Engineer: The target is an archaeal SRPBCC family protein: MKESHGKNFKKIISHRHRKKTIKIKASKDKVWRKISNIAGLPTWVVDVKKTVYLSKKKKDVGAVRLITFADGNQIEEHIVAWKTGEYFTYVATDGLPLRAYVATISIKPKSKNLVELTWQSYINSKKMSEKQFTEFLAFMGSFYEASLENLKSLLQK

The starting antibody Fv, numbered sequentially along each chain, is: VH: QVQLQQSGPRLVRPSQTLSLTCAISGDTDKTKSLSYSWIRQSPSRGLEWLGRTFTKPYVQNDYAVSVKSRITVNPDTSRNQFTLQLNSVTPEDTALYYCARPNTSNPILKFAFHYWGQGTLVTVSS VL: QSALTQPASVSGSPGQSITISCTGTSSVIRNNDDISWYQQHPDKAPKVLLYEVSERPSGVSSRFSGSKSGNTASLTISGLQAEDQADYHCSSWVYKIGYVFGGGTKLTVL

A model of the two together, with the target as the first chain:
Amino acid sequence: MKESHGKNFKKIISHRHRKKTIKIKASKDKVWRKISNIAGLPTWVVDVKKTVYLSKKKKDVGAVRLITFADGNQIEEHIVAWKTGEYFTYVATDGLPLRAYVATISIKPKSKNLVELTWQSYINSKKMSEKQFTEFLAFMGSFYEASLENLKSLLQK
Amino acid sequence: QVQLQQSGPRLVRPSQTLSLTCAISGDTDKTKSLSYSWIRQSPSRGLEWLGRTFTKPYVQNDYAVSVKSRITVNPDTSRNQFTLQLNSVTPEDTALYYCARPNTSNPILKFAFHYWGQGTLVTVSS
Amino acid sequence: QSALTQPASVSGSPGQSITISCTGTSSVIRNNDDISWYQQHPDKAPKVLLYEVSERPSGVSSRFSGSKSGNTASLTISGLQAEDQADYHCSSWVYKIGYVFGGGTKLTVL
């Protein structure tokens, strides 16, 4: 695909869809209860120290969470789509050096006690070189994978 | 064991750029994400946090609103250093400047500064 | 204008307990546990005494304790000793603002 630009400045267009899917031997309702607690990230997402609400809402569109990582970095995320029992979508509005980060966590039941859970995102770089962005995407993939394995272990107990 | 050693000029003229370097030694776990901060102290304003940098997994900076338009903090991981650049200084920028970082062995402590440089008194005058 | 208010000075005699207050808004103190205390002797860098309101780093004496009630964080020094004579600073990390410090309290030991 040819890139088009009209103004002699570099168009920093490094964008990718990142996706990880796992199978969890648990009921849809158990999995949904866990992931829909959107402030529960410290229990399963790697390197999260705490997550608090910045909004009065704790679910559904308009809920806002502040995530604090072990290194002290903080990311603000807004829920922008929600379908109970199925998925929610959020955007990062602060804390990442990205033009856009839009992510969805979704479940698809496969049988009574087996679901597929997918964590996917659209990521658009702000200032990263192609090499930096490739490394960031690899980091994001590993981050999703490790966190989803923690979640799976927790839910299959 | 972690030591922060500061260097840089002690006299800077108004309108110039103040530049200070902080060299880090004794950090044994280079795989952890670390944040490094600049803090200054003056009789009139007390302690004032200026900004911080994180280098992993990517470089990211947070700056105090009061200096955000004038400050840059640059990591140099190849030399285990980070620098402060403060542009367009005035006599109000005269202060004792410190670099500092948290203790990474305790994840709760990331908002407290356990390691401090020795301090550099910078005077801004003509 | 600091977002955190401390008394300018306090004094005490050896063996006494003293308390230094640090008052802010609900977002800076009451609803915020990212609160630290620093001791600073003349011509020295600050040294952390407490973090997360009341936690002590390794090597800090149990004579130093911290608490929070409402919009006020407190540092208490029990069994006051001559070497406790120093400046004391409170601080809080505030989302989108950064790290804020109180104006400092000079402790004199008589």

Analyst: All structures and outcomes here come from computational prediction, not from an assay.

Engineer: What does VH V59L do to complex formation?

Analyst: Complex formation is predicted to be strongly favoured, and this design becomes the baseline. In CDR-H2, valine only grazes target P97, whereas the longer leucine rests against target N73. Nearby, VH Y58 trades target P97 for F139, VH P57 leaves F139, and VH Q60 loses its hydrogen bond to N73, so the gain may involve the whole loop settling differently.

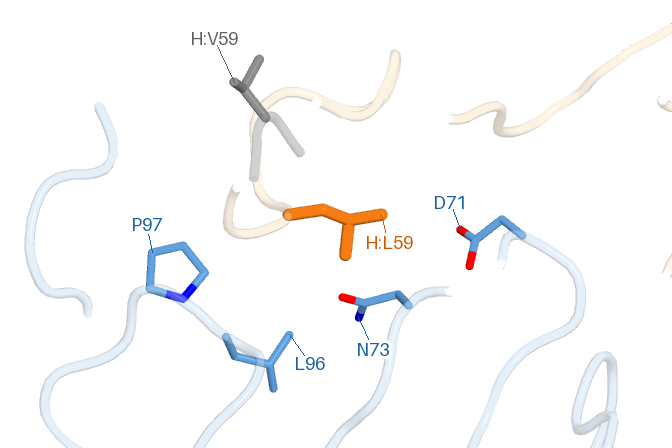
VH V59L near target D71, N73, L96 and P97, with the old side chain in gray overlaid on the new pose, the new one in orange and target residues in blue. Each close-up shows one of several predicted models, with close polar atoms joined by dashes; the text goes by what most predictions agree on, which may be fewer bonds.

Engineer: How does VH L59V + VL E52W stack up against the baseline?

Analyst: Far behind it in predicted binding. No reliable pose emerges. The design gives up both the leucine against target N73 and the CDR-L2 salt bridge to target K49. Restoring valine could explain the drop by itself, so the tryptophan's share is unclear.

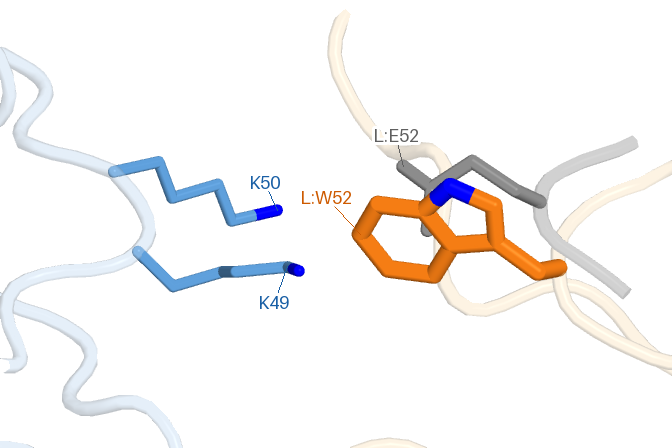
VL E52W beside target K49 and K50.

Engineer: Is VH S33R likely to make the binder stickier?

Analyst: No, binding is predicted to stay about the same, so serine remains. This CDR-H1 serine already hydrogen-bonds to target D71. Arginine forms salt bridges with target D47 and D71 and touches F69, but the cost of ordering and desolvating a long, charged side chain may cancel that benefit.

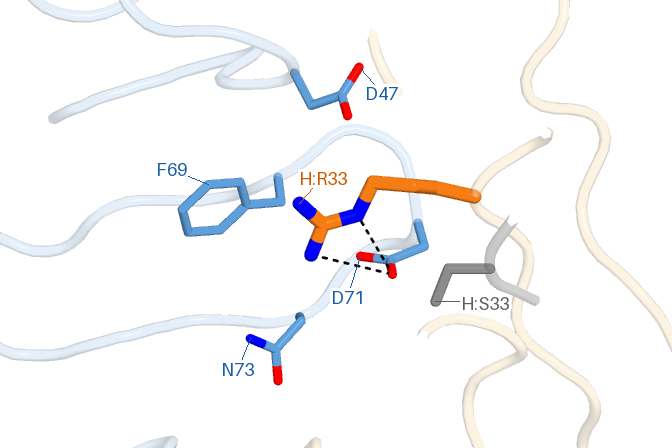
VH S33R with target D47, F69, D71 and N73.

Engineer: What is the prediction for complex formation with VH L34K + VH F113L?

Analyst: It is predicted to be favoured, and both replacements enter the baseline. Neither original residue has a steady target contact. The CDR-H1 lysine only brushes target D71, and the CDR-H3 leucine stays off the interface. Elsewhere, VH P107, K110 and F111 gain contacts with target K49, T68 and Q74 respectively, while VL D34 loses its salt bridge to K49. An indirect adjustment of CDR-H3 is plausible, but neither replacement can take sole credit.

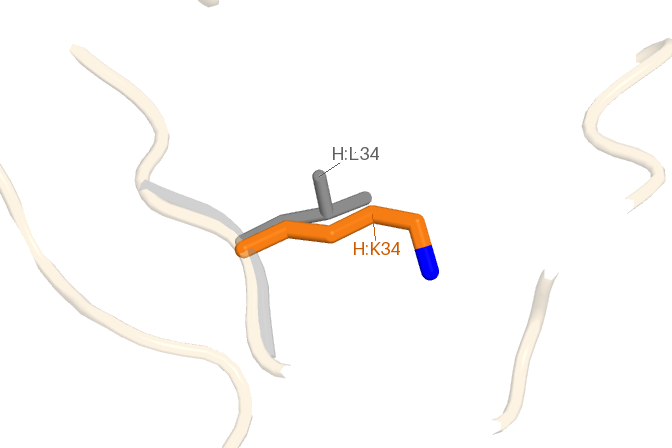
VH L34K, with no target residue close enough to draw.

Engineer: Where does VH Q60I stand against the baseline?

Analyst: Roughly level in predicted binding, so glutamine stays. It skims the target loop at G95, L96 and P97, while isoleucine lies more firmly against L96 and P97. That hydrophobic match may be offset in CDR-H3, where VH P107 leaves target K49 and VH K110 leaves target T68.

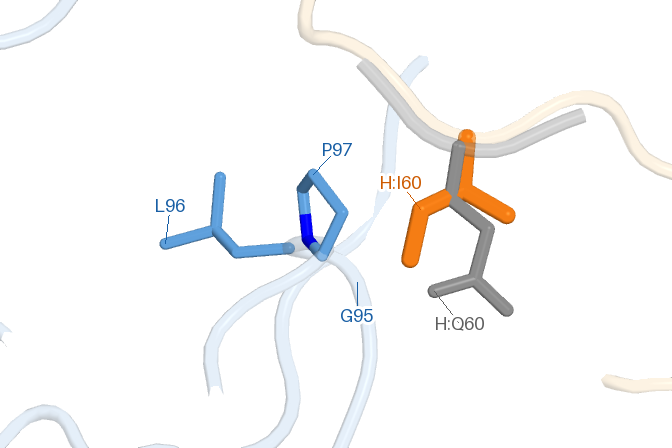
VH Q60I beside target G95, L96 and P97.

Engineer: Would VH F54R make the binder stickier?

Analyst: No, it is predicted to be less sticky. The CDR-H2 phenylalanine lies across target D71, G72 and N73. Arginine adds a salt bridge to D71 but loses G72, and VH L59 comes off N73. Glycine leaves its backbone exposed, which probably suits a flat ring better than a flexible, charged chain.

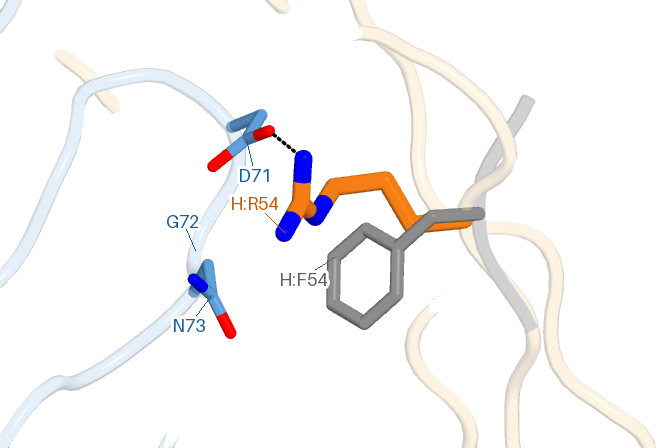
VH F54R with target D71, G72 and N73.

Engineer: How does VH L59T affect complex formation?

Analyst: It is predicted to leave complex formation essentially unaffected, and leucine is kept. Threonine only grazes target N73 and P97, while VH Y58 swaps its contact with target F139 for a hydrogen bond to E135. Close packing on N73 thus seems dispensable here. The contacts don't explain why threonine is tolerated when the similarly sized valine fares poorly in an earlier background.

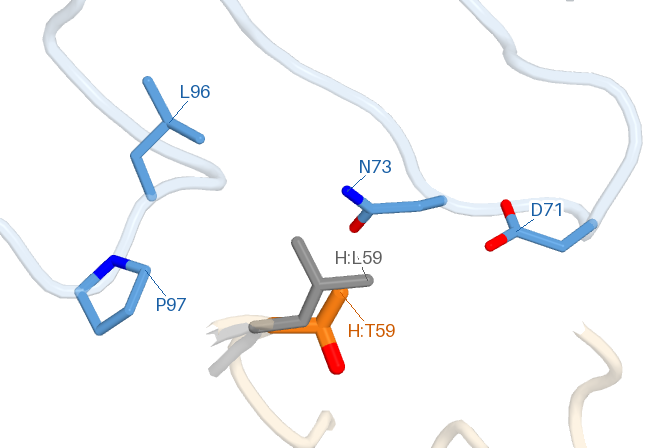
VH L59T near target D71, N73, L96 and P97.

Engineer: How does VH Q60E + VH F111H compare with the baseline?

Analyst: Its predicted binding falls far behind. Glutamate gains a salt bridge to target K127 but also sits against the nonpolar P97. In CDR-H3, phenylalanine covers target T68, G72 and Q74, whereas histidine hydrogen-bonds to the G72 backbone and loses T68. The new polar contacts apparently fail to repay the lost packing, though this design alone cannot divide the blame.

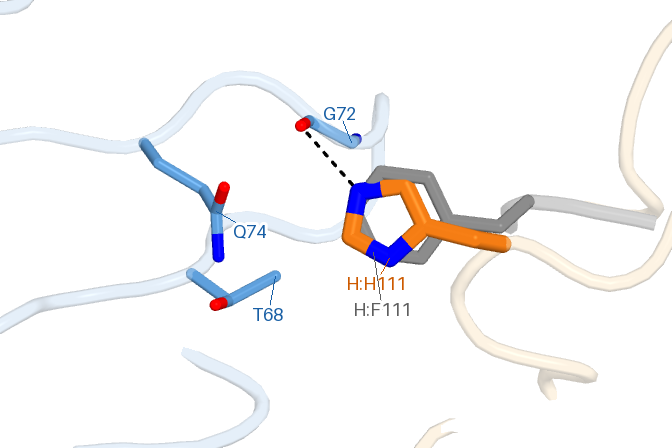
VH F111H with target T68, G72 and Q74.

Engineer: Is VL Y95S likely to give a stickier binder?

Analyst: No, it is expected to be far less sticky. This CDR-L3 tyrosine lies against target L54, L66, Q74 and E76 and hydrogen-bonds to E76 and D94. Serine keeps a hydroxyl but is probably too short to span that largely strand-built surface, and no dependable pose is found.

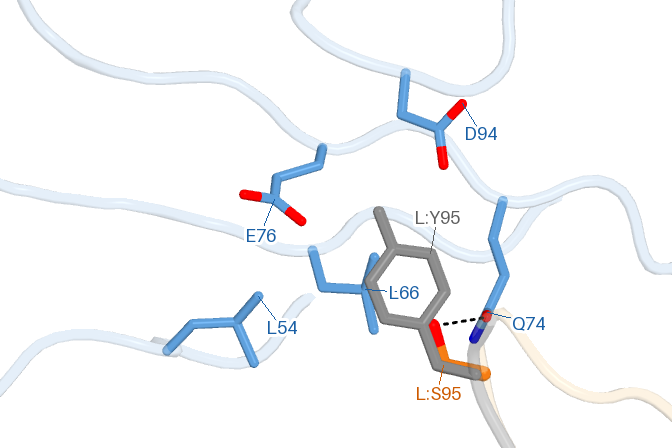
VL Y95S with target L54, L66, Q74, E76 and D94.

Engineer: What happens to complex formation with VH F54I?

Analyst: It is predicted to be disfavoured. Isoleucine keeps target D71 and N73 but, like arginine, loses G72. The pose shifts, and VH Y58 leaves target M128 and F139 for N73 and L96. Hydrophobicity alone seems insufficient at VH 54, pointing again to the ring's shape.

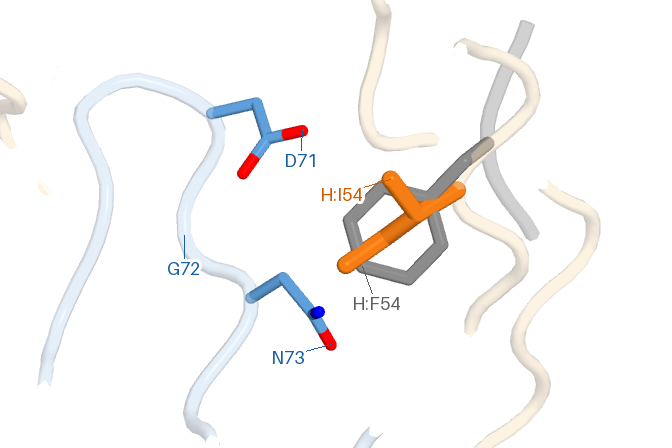
VH F54I beside target D71, G72 and N73.

Engineer: How does VH F111H alone stack up against the baseline?

Analyst: Behind it in predicted binding. Histidine again bonds to the target G72 backbone and gives up T68, and VL D34 loses its salt bridge to target K50. This patch seems to prefer a nonpolar ring. The drop is smaller than with VH Q60E included, suggesting that the glutamate adds a penalty in that pair.

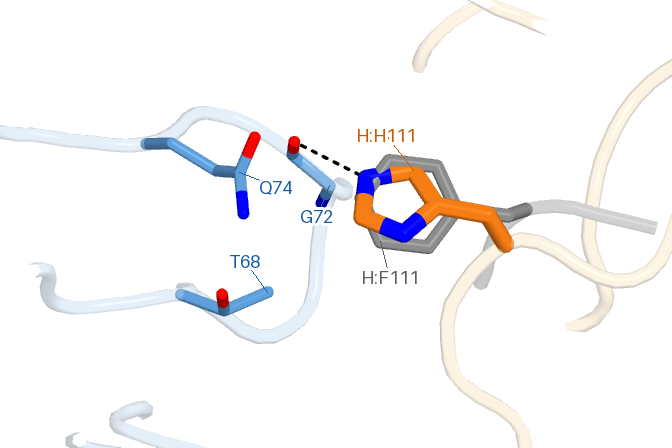
VH F111H near target T68, G72 and Q74.

Engineer: Should VH R52G + VH F54H make the binder stickier?

Analyst: No, the prediction is far less sticky. Glycine removes the arginine's hydrogen bond to the target G72 backbone, and histidine replaces the phenyl ring over D71, G72 and N73. Both replacements disturb the hold on the same stretch, but without a trustworthy pose or either one alone, their effects cannot be separated.

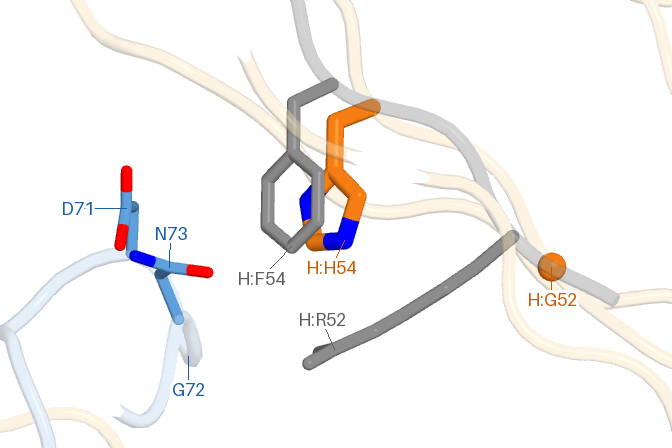
VH R52G + VH F54H with target D71, G72 and N73.

Engineer: What does VH P57T + VH K110A mean for complex formation?

Analyst: It is predicted to be favoured, making this design the baseline. Where proline rests on Q132 in a target helix, threonine makes a backbone hydrogen bond to it. In CDR-H3, alanine gives up target T68 but stays against K49, and VL D34 and VL E52 regain salt bridges to that lysine. Removing a positive charge beside K49 plausibly relieves repulsion, although either replacement could carry the gain.

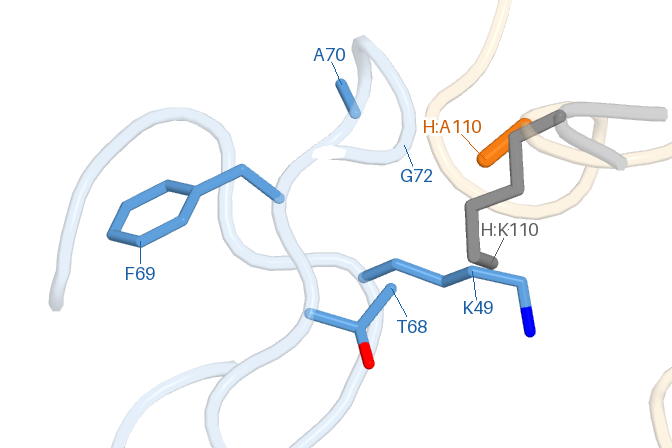
VH K110A with target K49, T68, F69, A70 and G72.

Engineer: Where does VH Y58L + VL D33L land relative to the baseline?

Analyst: Behind it in modelled binding. Tyrosine contacts target M128, E135 and F136, and leucine trades E135 for Q132, while VH T57 loses its hydrogen bond. The CDR-L1 leucine only brushes target K50, where aspartate has no steady contact. A poorer fit on the helix or less negative charge near K50 could be responsible.

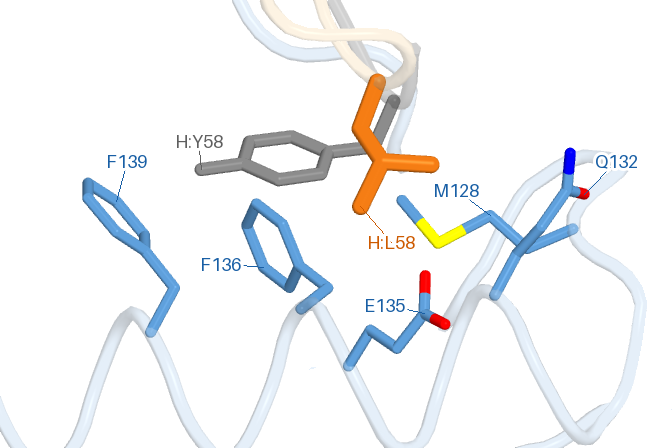
VH Y58L with target M128, Q132, E135, F136 and F139.

Engineer: Is VH Y58N + VL Y95F likely to be stickier?

Analyst: No, it is predicted to be much less sticky. Asparagine keeps target M128 and F136 but loses E135, and the VH T57 hydrogen bond goes again. Phenylalanine retains target L66, Q74 and E76 but loses L54 and, lacking a hydroxyl, the hydrogen bonds to E76 and D94. A new salt bridge from VL K96 to target D94 apparently cannot compensate. Either replacement may dominate.

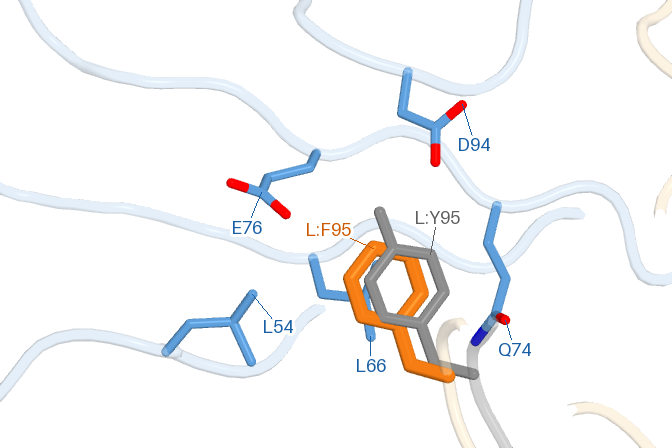
VL Y95F beside target L54, L66, Q74, E76 and D94.

Engineer: How does complex formation respond to VH F54Y + VH F111S?

Analyst: It is predicted to be disfavoured. Tyrosine keeps target D71 and N73 but loses G72, so a ring alone does not guarantee that contact. Serine merely grazes target K49, where phenylalanine covers K49, T68 and G72. Reduced packing around G72 is a plausible cause, with neither replacement isolated.

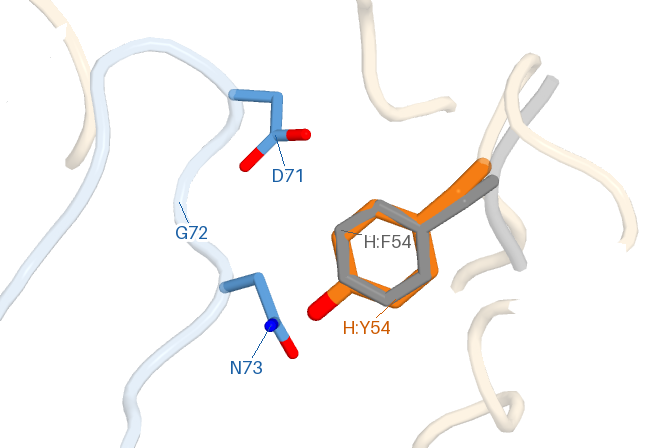
VH F54Y with target D71, G72 and N73.

Engineer: Which design ranks highest overall?

Analyst: The one carrying VH L34K + P57T + V59L + K110A + F113L, with VL unchanged. It has a confidently modelled interface and is far ahead of the start in predicted binding: VH: QVQLQQSGPRLVRPSQTLSLTCAISGDTDKTKSKSYSWIRQSPSRGLEWLGRTFTKTYLQNDYAVSVKSRITVNPDTSRNQFTLQLNSVTPEDTALYYCARPNTSNPILAFALHYWGQGTLVTVSS VL: QSALTQPASVSGSPGQSITISCTGTSSVIRNNDDISWYQQHPDKAPKVLLYEVSERPSGVSSRFSGSKSGNTASLTISGLQAEDQADYHCSSWVYKIGYVFGGGTKLTVL

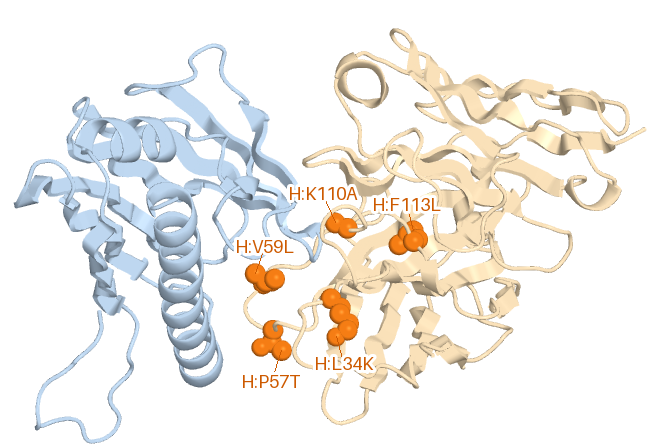
The whole final complex, with the target pale blue, the binder pale orange and side chains that differ from the start as orange spheres.

Engineer: What does this target want from a binder?

Analyst: The predictions favour phenylalanines at VH 54 and VH 111 around target G72, alongside the hydrogen bond from VH R52 to its backbone. They also favour tyrosine at VL 95, combining packing with hydrogen bonds to target E76 and D94. At VH 59, leucine beats valine and threonine is tolerated.

Less certainly, because the evidence comes from paired replacements, they favour VH T57 and Y58 against the target helix, VH K34 with L113, and a small, neutral VH 110 that leaves target K49 and K50 to the acidic VL D34 and E52.

They argue against shrinking the interface aromatics or exchanging them for polar side chains. An extra salt bridge is no assurance either, since those at VH 33, 54 and 60 come with no predicted gain.